Q: The target is an HTH dtxR-type domain-containing protein from Bacillota: MRTRESEEMYLETILLLKKKKGNVRSVDVVEELGYAKSSVSRAVNLLIQKGYVNMDRNGDLTLTASGEEKASSVFERHYYITRALIKIGADAALAEANACRIEHVVSDDMFELIKKFAACD

The starting nanobody, numbered sequentially along its chain, is: EVQLLESGGGEVQPGGSLRLSCAASGFDVDDRSMSWYRQAPGKQREWVSTIILLDLTLYAESVKGRFTISRDNAKNTLYLQMSSLRAEDTAVYYCATDENPPGADSGSVDLYWGQGTLVTVKP

Computed backbone of the complex, before any changes:
Amino acid sequence: MRTRESEEMYLETILLLKKKKGNVRSVDVVEELGYAKSSVSRAVNLLIQKGYVNMDRNGDLTLTASGEEKASSVFERHYYITRALIKIGADAALAEANACRIEHVVSDDMFELIKKFAACD
Amino acid sequence: EVQLLESGGGEVQPGGSLRLSCAASGFDVDDRSMSWYRQAPGKQREWVSTIILLDLTLYAESVKGRFTISRDNAKNTLYLQMSSLRAEDTAVYYCATDENPPGADSGSVDLYWGQGTLVTVKP
């Protein structure tokens, strides 16, 4: 659970940084997250080993197709959890703030139920 | 430092259309969630629409299918395209954003607000 949460945060961060910058390196991830350099290096290497991230000879990070899919699924979770919380009566700002707390930890099976509920009129 | 300046309000007939703009400064509109709220006279401010990262959009049920939220990152501007306007859409419309970036581990919300722009749908 915690390993999945950490991976999702790193992939999410790399995806967002790639949208803003042409080149993204581990130092950019360190700056964005405020984590220790050794922790970021270890996480990036694990993501490379798992096939989610590539690093070129200049240290530029890119997401693989599977890494991009995994990062994008986090944003899908954020979206549908926010919709579900609004549907039960939360103000949109409160819903989004709390979706950020929930999206990384909810199981896939529970998320599918949340998504079904959020999509139902 | 953060400033939001709404414009584009005015008078319109029922069934008409308007486009609201919110010029942002002090931050980039694509870095965080951006929202529209509205407040009719004597009523509480109510949420209208939000655009989140990757341009995913959320709408209040009362405006779904009639309003479209968007942003232009080059102009650092948020938009609300309103169509099929009704008398109950008459309100001051506000642009808002959360102080915290998306993904921050915060359970509390502090919103920055613009000054508002008045939309009047005449009977």
């Amino acid at each position: 659970m915690r390993t999945r949460e950490s991976e999702e945060m790193y992939l999410e961060t790399i995806l967002l940084l790639k949208k803003k910058k042409g080149n993204v390196r581990s130092v950019d991830v360190v700056e964005e997250l405020g984590y220790a350099k050794s922790s970021v290096s270890r996480a990036v290497n694990l993501l490379i080993q798992k096939g989610y991230v590539n690093m070129d000879r200049n240290g530029d990070l890119t997401l693989t197709a599977s890494g991009e899919e995994k990062a994008s699924s986090v944003f899908e979770r954020h979206y549908y959890i926010t919709r579900a919380l609004i549907k039960i009566g939360a103000d949109a700002a409160l819903a989004e703030a709390n979706a950020c707390r929930i999206e990384h930890v909810v199981s896939d099976d529970m998320f599918e139920l949340i998504k079904k509920f959020a999509a139902c009129d | 430092e953060v400033q939001l300046l709404e414009s584009g309000g005015g008078e319109v007939q029922p069934g008409g259309s308007l486009r609201l703009s919110c010029a942002a400064s002090g931050f980039d509109v694509d870095d965080r969630s951006m929202s529209w709220y509205r407040q009719a006279p004597g009523k509480q401010r109510e949420w209208v629409s939000t655009i989140i990262l990757l341009d995913l959009t959320l709408y209040a049920e009362s405006v779904k299918g009639r309003f479209t939220i968007s942003r232009d990152n080059a102009k650092n501007t948020l938009y609300l395209q309103m169509s099929s306007l009704r008398a109950e859409d008459t309100a001051v419309y506000y642009c808002a954003t959360d102080e915290n970036p998306p993904g921050a581990d915060s359970g509390s919300v502090d919103l920055y607000w613009g000054q508002g722009t008045l939309v009047t749908v005449k009977p």

A: Every structure here is computed rather than measured, as is every verdict on whether a change helps, harms or preserves binding.

Q: What does P101R, in the binder's CDR3, do?

A: It is predicted to be neutral, so the starting design remains the running best. The proline has no steady partner, whereas the arginine forms a salt bridge with target E12. The pose also shifts: binder N100 and P102 settle against target C100 and F75, respectively, but binder D31 comes close to the like-charged target E32. That repulsion may offset the gains.

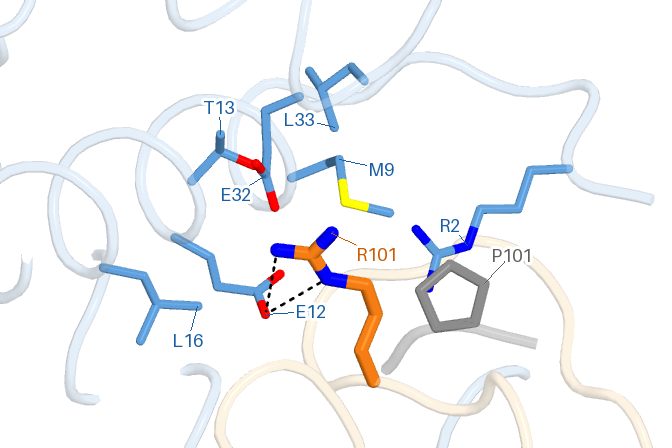
P101R near target E12 and E32, with the old binder laid onto the new pose, the old side chain gray, the new one orange and target residues blue. Only one of the repeated predictions is pictured each time, with dashes for its possible hydrogen bonds; a bond that most other predictions lack is treated as absent in the text.

Q: What about L111I, also in CDR3?

A: It ranks far lower and is dropped. The leucine rests against target A93, but with isoleucine the binder cannot be placed reliably. Both side chains are hydrophobic and equal in size, so shape may matter here, though there are no new contacts to confirm it.

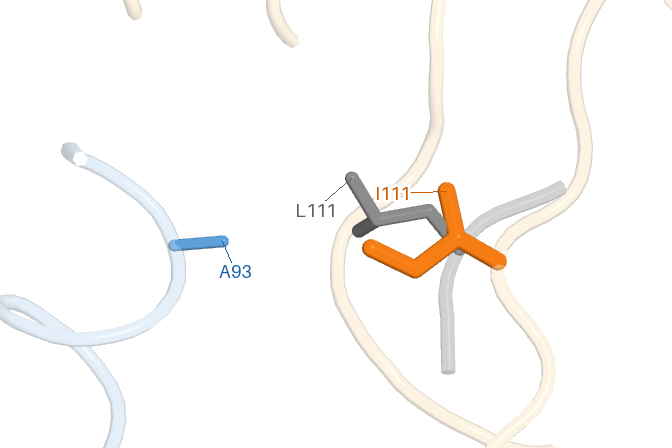
L111I beside target A93, with the variant laid onto the earlier pose.

Q: How does S33Y in CDR1 fare?

A: It is predicted to weaken binding greatly. The serine hydrogen-bonds to target E96, while the tyrosine design has no trustworthy binding geometry. Tyrosine keeps a hydroxyl but carries it beyond a bulky ring, which probably does not fit this site.

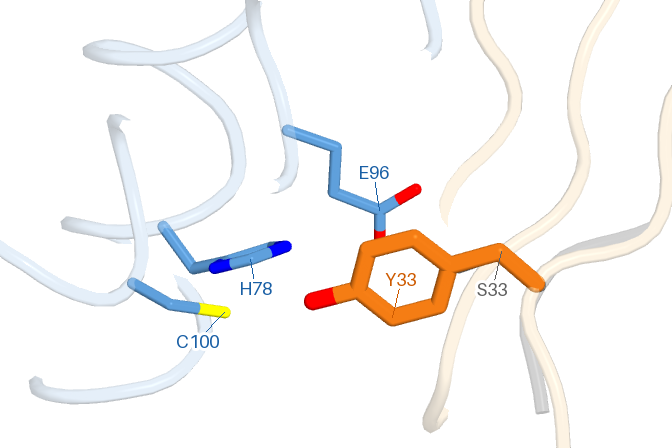
S33Y overlaid on the earlier pose, with target H78, E96 and C100.

Q: And L53I together with L56I, in CDR2?

A: The pair underperforms badly in silico. Binder L53 normally lies against target L16 and F75, and binder L56 against target Y79. With both changed, the arrangement of the complex is uncertain. Branching next to the backbone may suit this loop poorly, but neither substitution can be blamed alone.

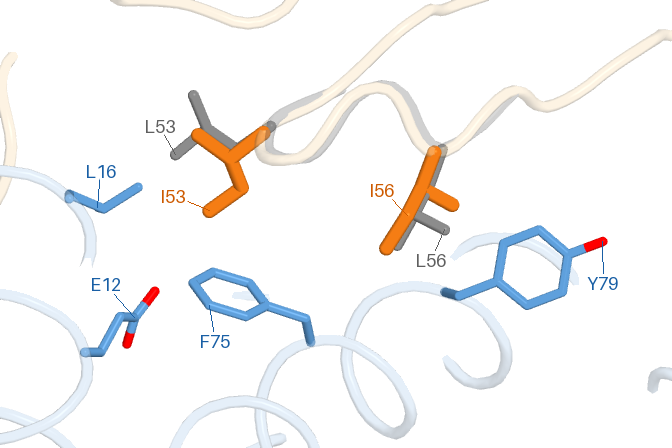
L53I and L56I with target E12, L16, F75 and Y79.

Q: What happens with D31W in CDR1 plus G103V in CDR3?

A: This design ranks higher and becomes the running best, carrying both substitutions forward. The aspartate's salt bridge with target K20 gives way to a tryptophan that covers target L16, L17, K20 and E32 and hydrogen-bonds to E32. An indole plausibly suits this patch because it offers both a broad nonpolar face and a hydrogen-bond donor.

At binder position 103, glycine only grazes target C100, and valine lightly brushes target M9, E12, T13, L16 and L33. Elsewhere, binder D28 gains packing against target K20, and binder L58 loses touch with target T82. This design alone cannot divide the credit between the substitutions.

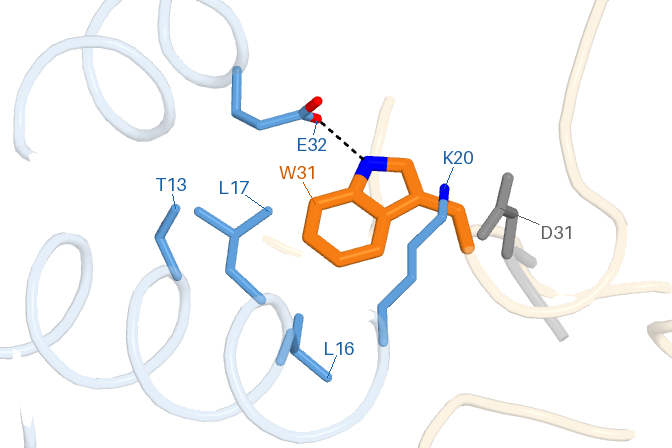
D31W among target T13, L16, L17, K20 and E32.

Q: What if that tryptophan becomes valine, W31V?

A: The predicted effect is negative, so tryptophan stays. Valine reaches only target K20, giving up L16, L17 and E32. Binder D28 also loses its packing and salt bridge with target K20, although binder L58 regains target T82. A small hydrophobic side chain seems unable to span the patch.

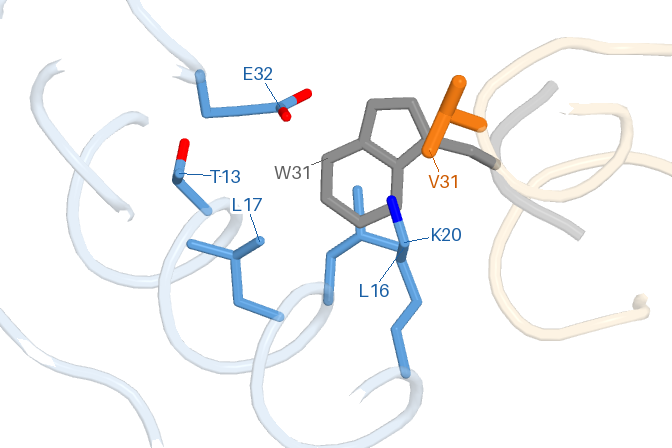
W31V with target L16, L17, K20 and E32.

Q: How do G107Y and V109P do together in CDR3?

A: They rank about level with the running best and are not kept. Where glycine skims target A97 and R101, tyrosine leans on and hydrogen-bonds to that arginine, and adds a backbone hydrogen bond with target N98. Proline extends the valine's contact with target L94 to A93 and A97, and binder W31 picks up target T13. The added contacts do not explain the unchanged ranking.

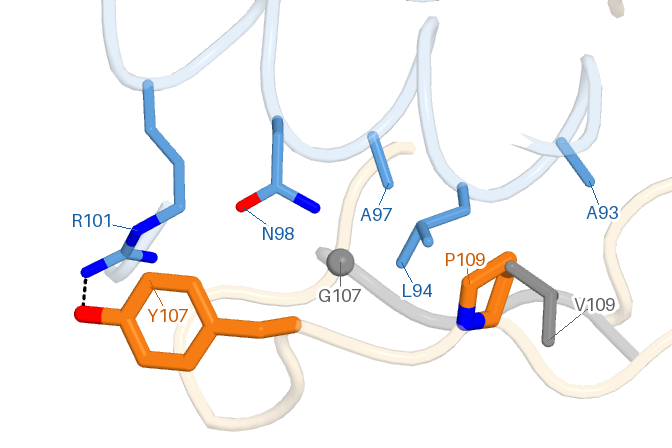
G107Y and V109P with target A93, L94, A97, N98 and R101.

Q: And G107V by itself?

A: Predicted binding is essentially unchanged, and glycine stays. Valine turns a glancing contact with target R101 into real packing. As with tyrosine, covering this arginine appears to bring little net benefit.

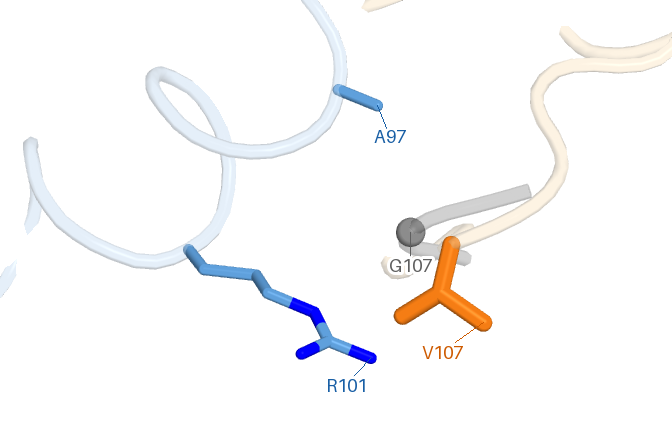
G107V beside target A97 and R101.

Q: What comes of D28E in CDR1 with L56F in CDR2?

A: The combination is predicted to be neutral and is left behind. Glutamate keeps the aspartate's packing and salt bridge with target K20. Phenylalanine keeps the leucine's contact with target Y79 and adds F75 and E76, while binder L58 regains target T82. However, binder W31 and Y37 lose their respective hydrogen bonds to target E32 and D91, and binder L53 leaves target L16. The gains and losses may cancel.

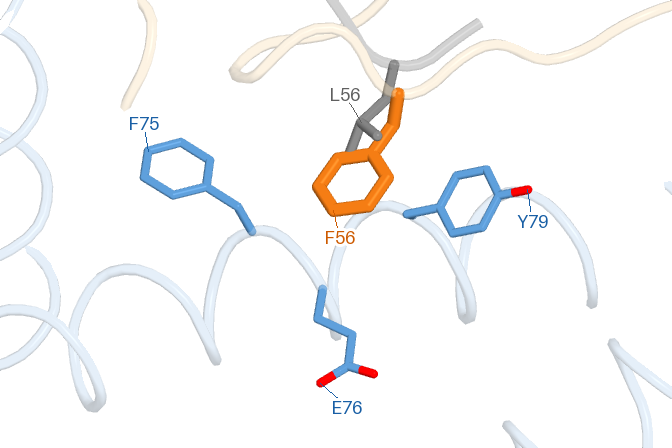
L56F with target F75, E76 and Y79.

Q: What does T50E in CDR2 do?

A: It is predicted to be strongly deleterious. The threonine sits just within reach of target A92 and E96, and the glutamate design yields no dependable pose. A likely reason is that it pushes a longer, negatively charged side chain toward the acidic target E96.

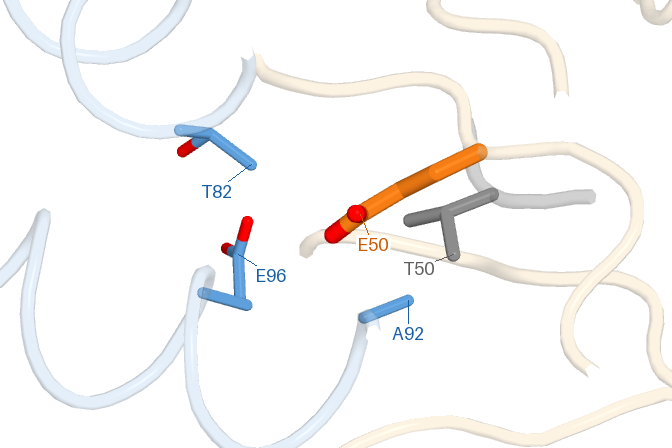
T50E with target T82, A92 and E96.

Q: How about S33D in CDR1?

A: This design ranks far lower. Serine's hydrogen bond to target E96 is replaced by no identifiable contact, because the binder's placement becomes uncertain. Aspartate is small, so charge is the likelier problem: it would repel the glutamate and normally cannot donate a hydrogen bond to it.

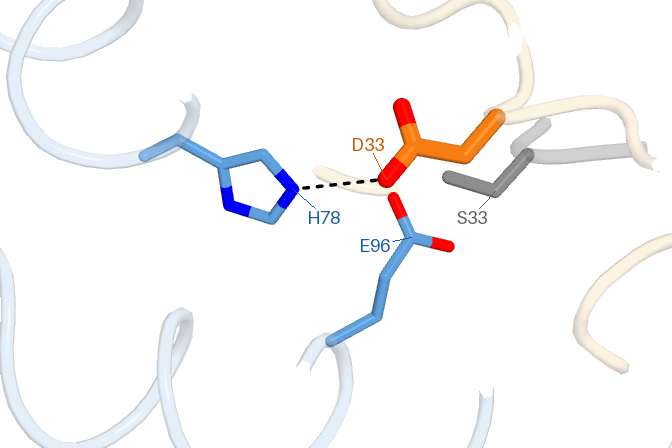
S33D near target H78 and E96.

Q: What is the result of L53M in CDR2?

A: It performs about the same in silico, so leucine is retained. Methionine lies against the same target residues, L16 and F75, and binder L58 regains target T82. A flexible hydrophobic side chain of similar size apparently does the same job.

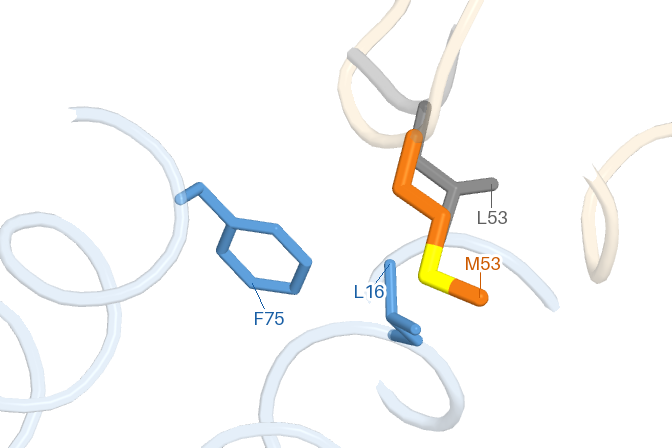
L53M beside target L16 and F75.

Q: And D98R in CDR3?

A: It outperforms the running best by a wide margin in silico and is carried forward. The aspartate has no lasting contact with the target, while arginine lies along target A93 and A97. Its long side chain can cover the helix surface that these small alanines leave open. Reversing the charge near target E96 may also help, although no salt bridge is predicted.

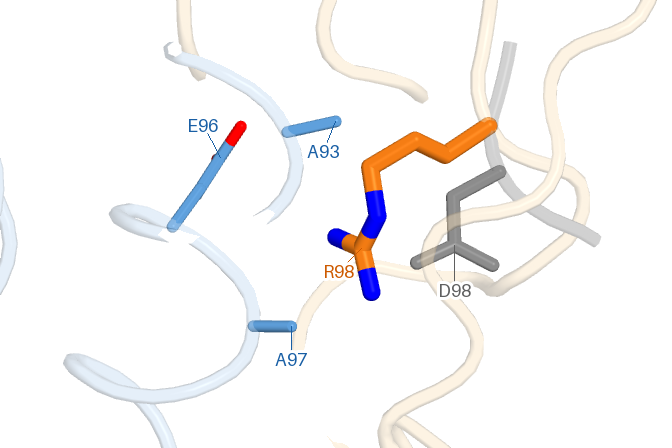
D98R with target A93, E96 and A97.

Q: How does L56V in CDR2 compare with that design?

A: It is predicted to weaken binding and is not kept. Valine still touches target Y79, but the neighbouring binder T57 loses its backbone hydrogen bond to that tyrosine. Binder W31 also slips off target K20, while binder L54 gains target L16. The shorter, beta-branched side chain may change how the loop sits.

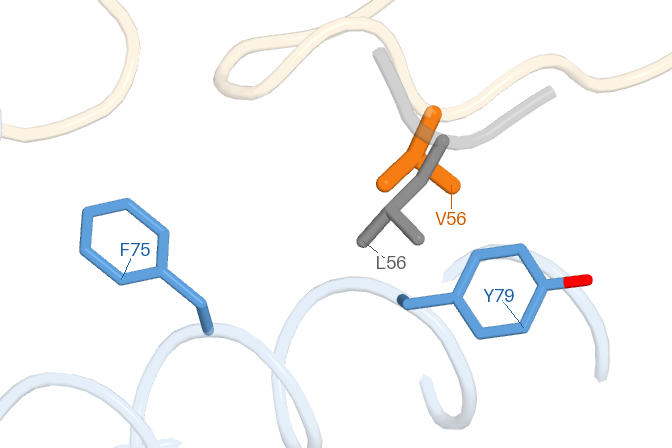
L56V beside target F75 and Y79.

Q: What about S33N in CDR1?

A: It ranks lower, so serine stays. Asparagine hydrogen-bonds to target H78 and rests against E96, but the hydrogen bond to E96 is gone. Taken with the tyrosine and aspartate designs, this suggests that the site favors a very small, uncharged donor.

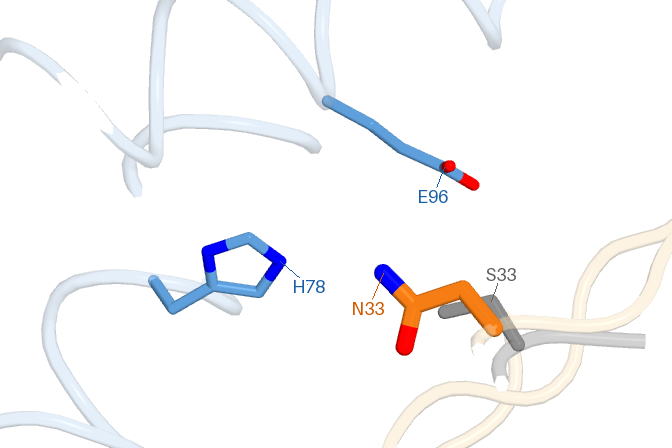
S33N with target H78 and E96.

Q: What does W31H in CDR1 do?

A: It underperforms in silico, and tryptophan is kept. Histidine preserves the hydrogen bond to target E32 but loses the packing across L16, L17, K20 and E32. Since valine also falls short, the tryptophan's broad surface seems to matter, and the hydrogen bond alone does not replace it.

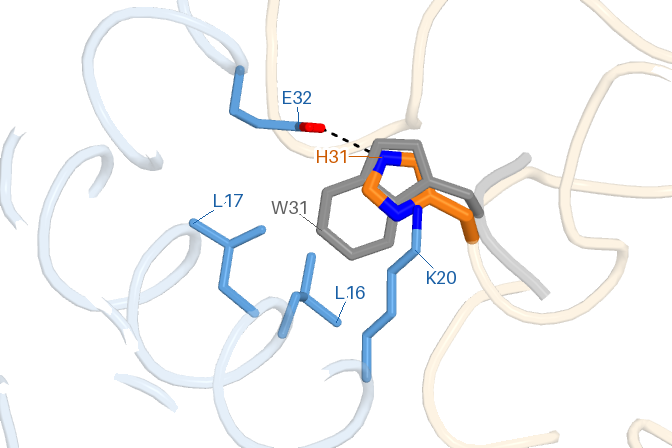
W31H among target L16, L17, K20 and E32.

Q: What happens when P101R is made in CDR3 of the current running best?

A: Here the predicted effect is positive, and the substitution is kept. The proline only skirts target E32, whereas arginine forms a salt bridge with it, and binder V103 now nestles against target L33. In the starting design, the same substitution was neutral, paired with target E12 and brought binder D31 near target E32. That aspartate is now gone, which may explain the difference, though G103V and D98R are also present.

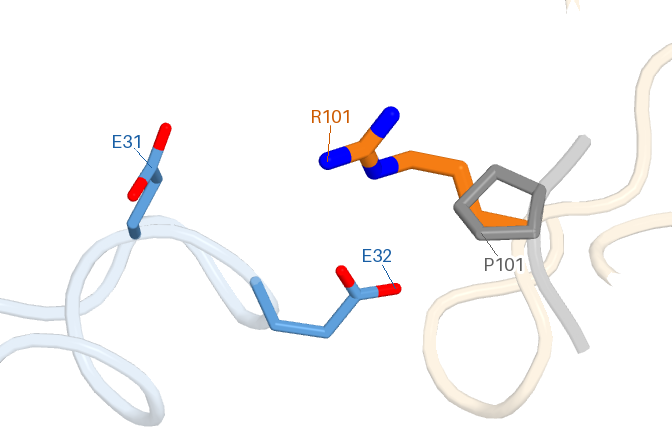
P101R beside target E31 and E32.

Q: Which design is best overall?

A: The one combining D31W, D98R, P101R and G103V. It ranks far higher than the start, and its interface is predicted with confidence.

Its sequence is: EVQLLESGGGEVQPGGSLRLSCAASGFDVDWRSMSWYRQAPGKQREWVSTIILLDLTLYAESVKGRFTISRDNAKNTLYLQMSSLRAEDTAVYYCATRENRPVADSGSVDLYWGQGTLVTVKP

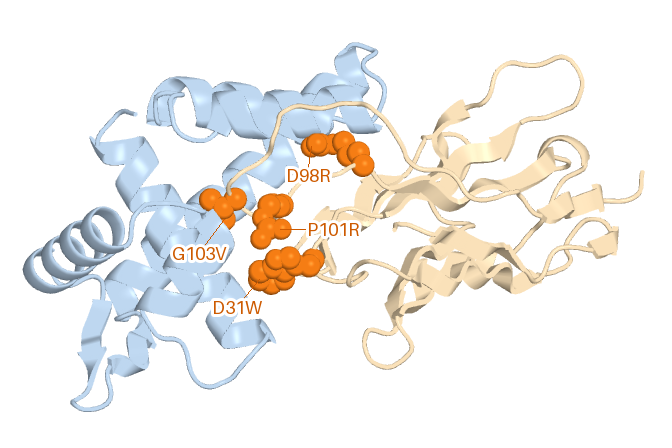
The whole final complex, with the target pale blue, the binder pale orange and the side chains that differ from the start as orange spheres.

Q: What does this target want from a binder?

A: In CDR1, the predictions favor a large aromatic donor, tryptophan, at position 31, spanning target L16, L17, K20 and E32. They favor serine at 33 for its hydrogen bond to target E96, while binder D28 and D30 pair with target K20. In CDR3, they favor arginine at 98 over target A93 and A97 and, with the other retained substitutions, arginine at 101 facing target E32. Binder V103 meets target M9, E12 and L33, though its own contribution is not isolated.

Hydrophobic side chains carry much of the remaining modelled interface. Binder I52, L53, L54, L56 and L58 together cover target L16, F75 and Y79, and binder L111 sits on target A93. Framework Y37 and W47 contact target D91, I86 and A92, but are untested.

The predictions argue against acidic residues at binder positions 33, 50 and 98, all near target E96, and against larger residues at 33 or smaller ones at 31. They also disfavor replacing leucine with a beta-branched residue, as in L111I, L56V or the pair L53I and L56I. Extra contact around binder positions 107 and 109 brings no predicted gain.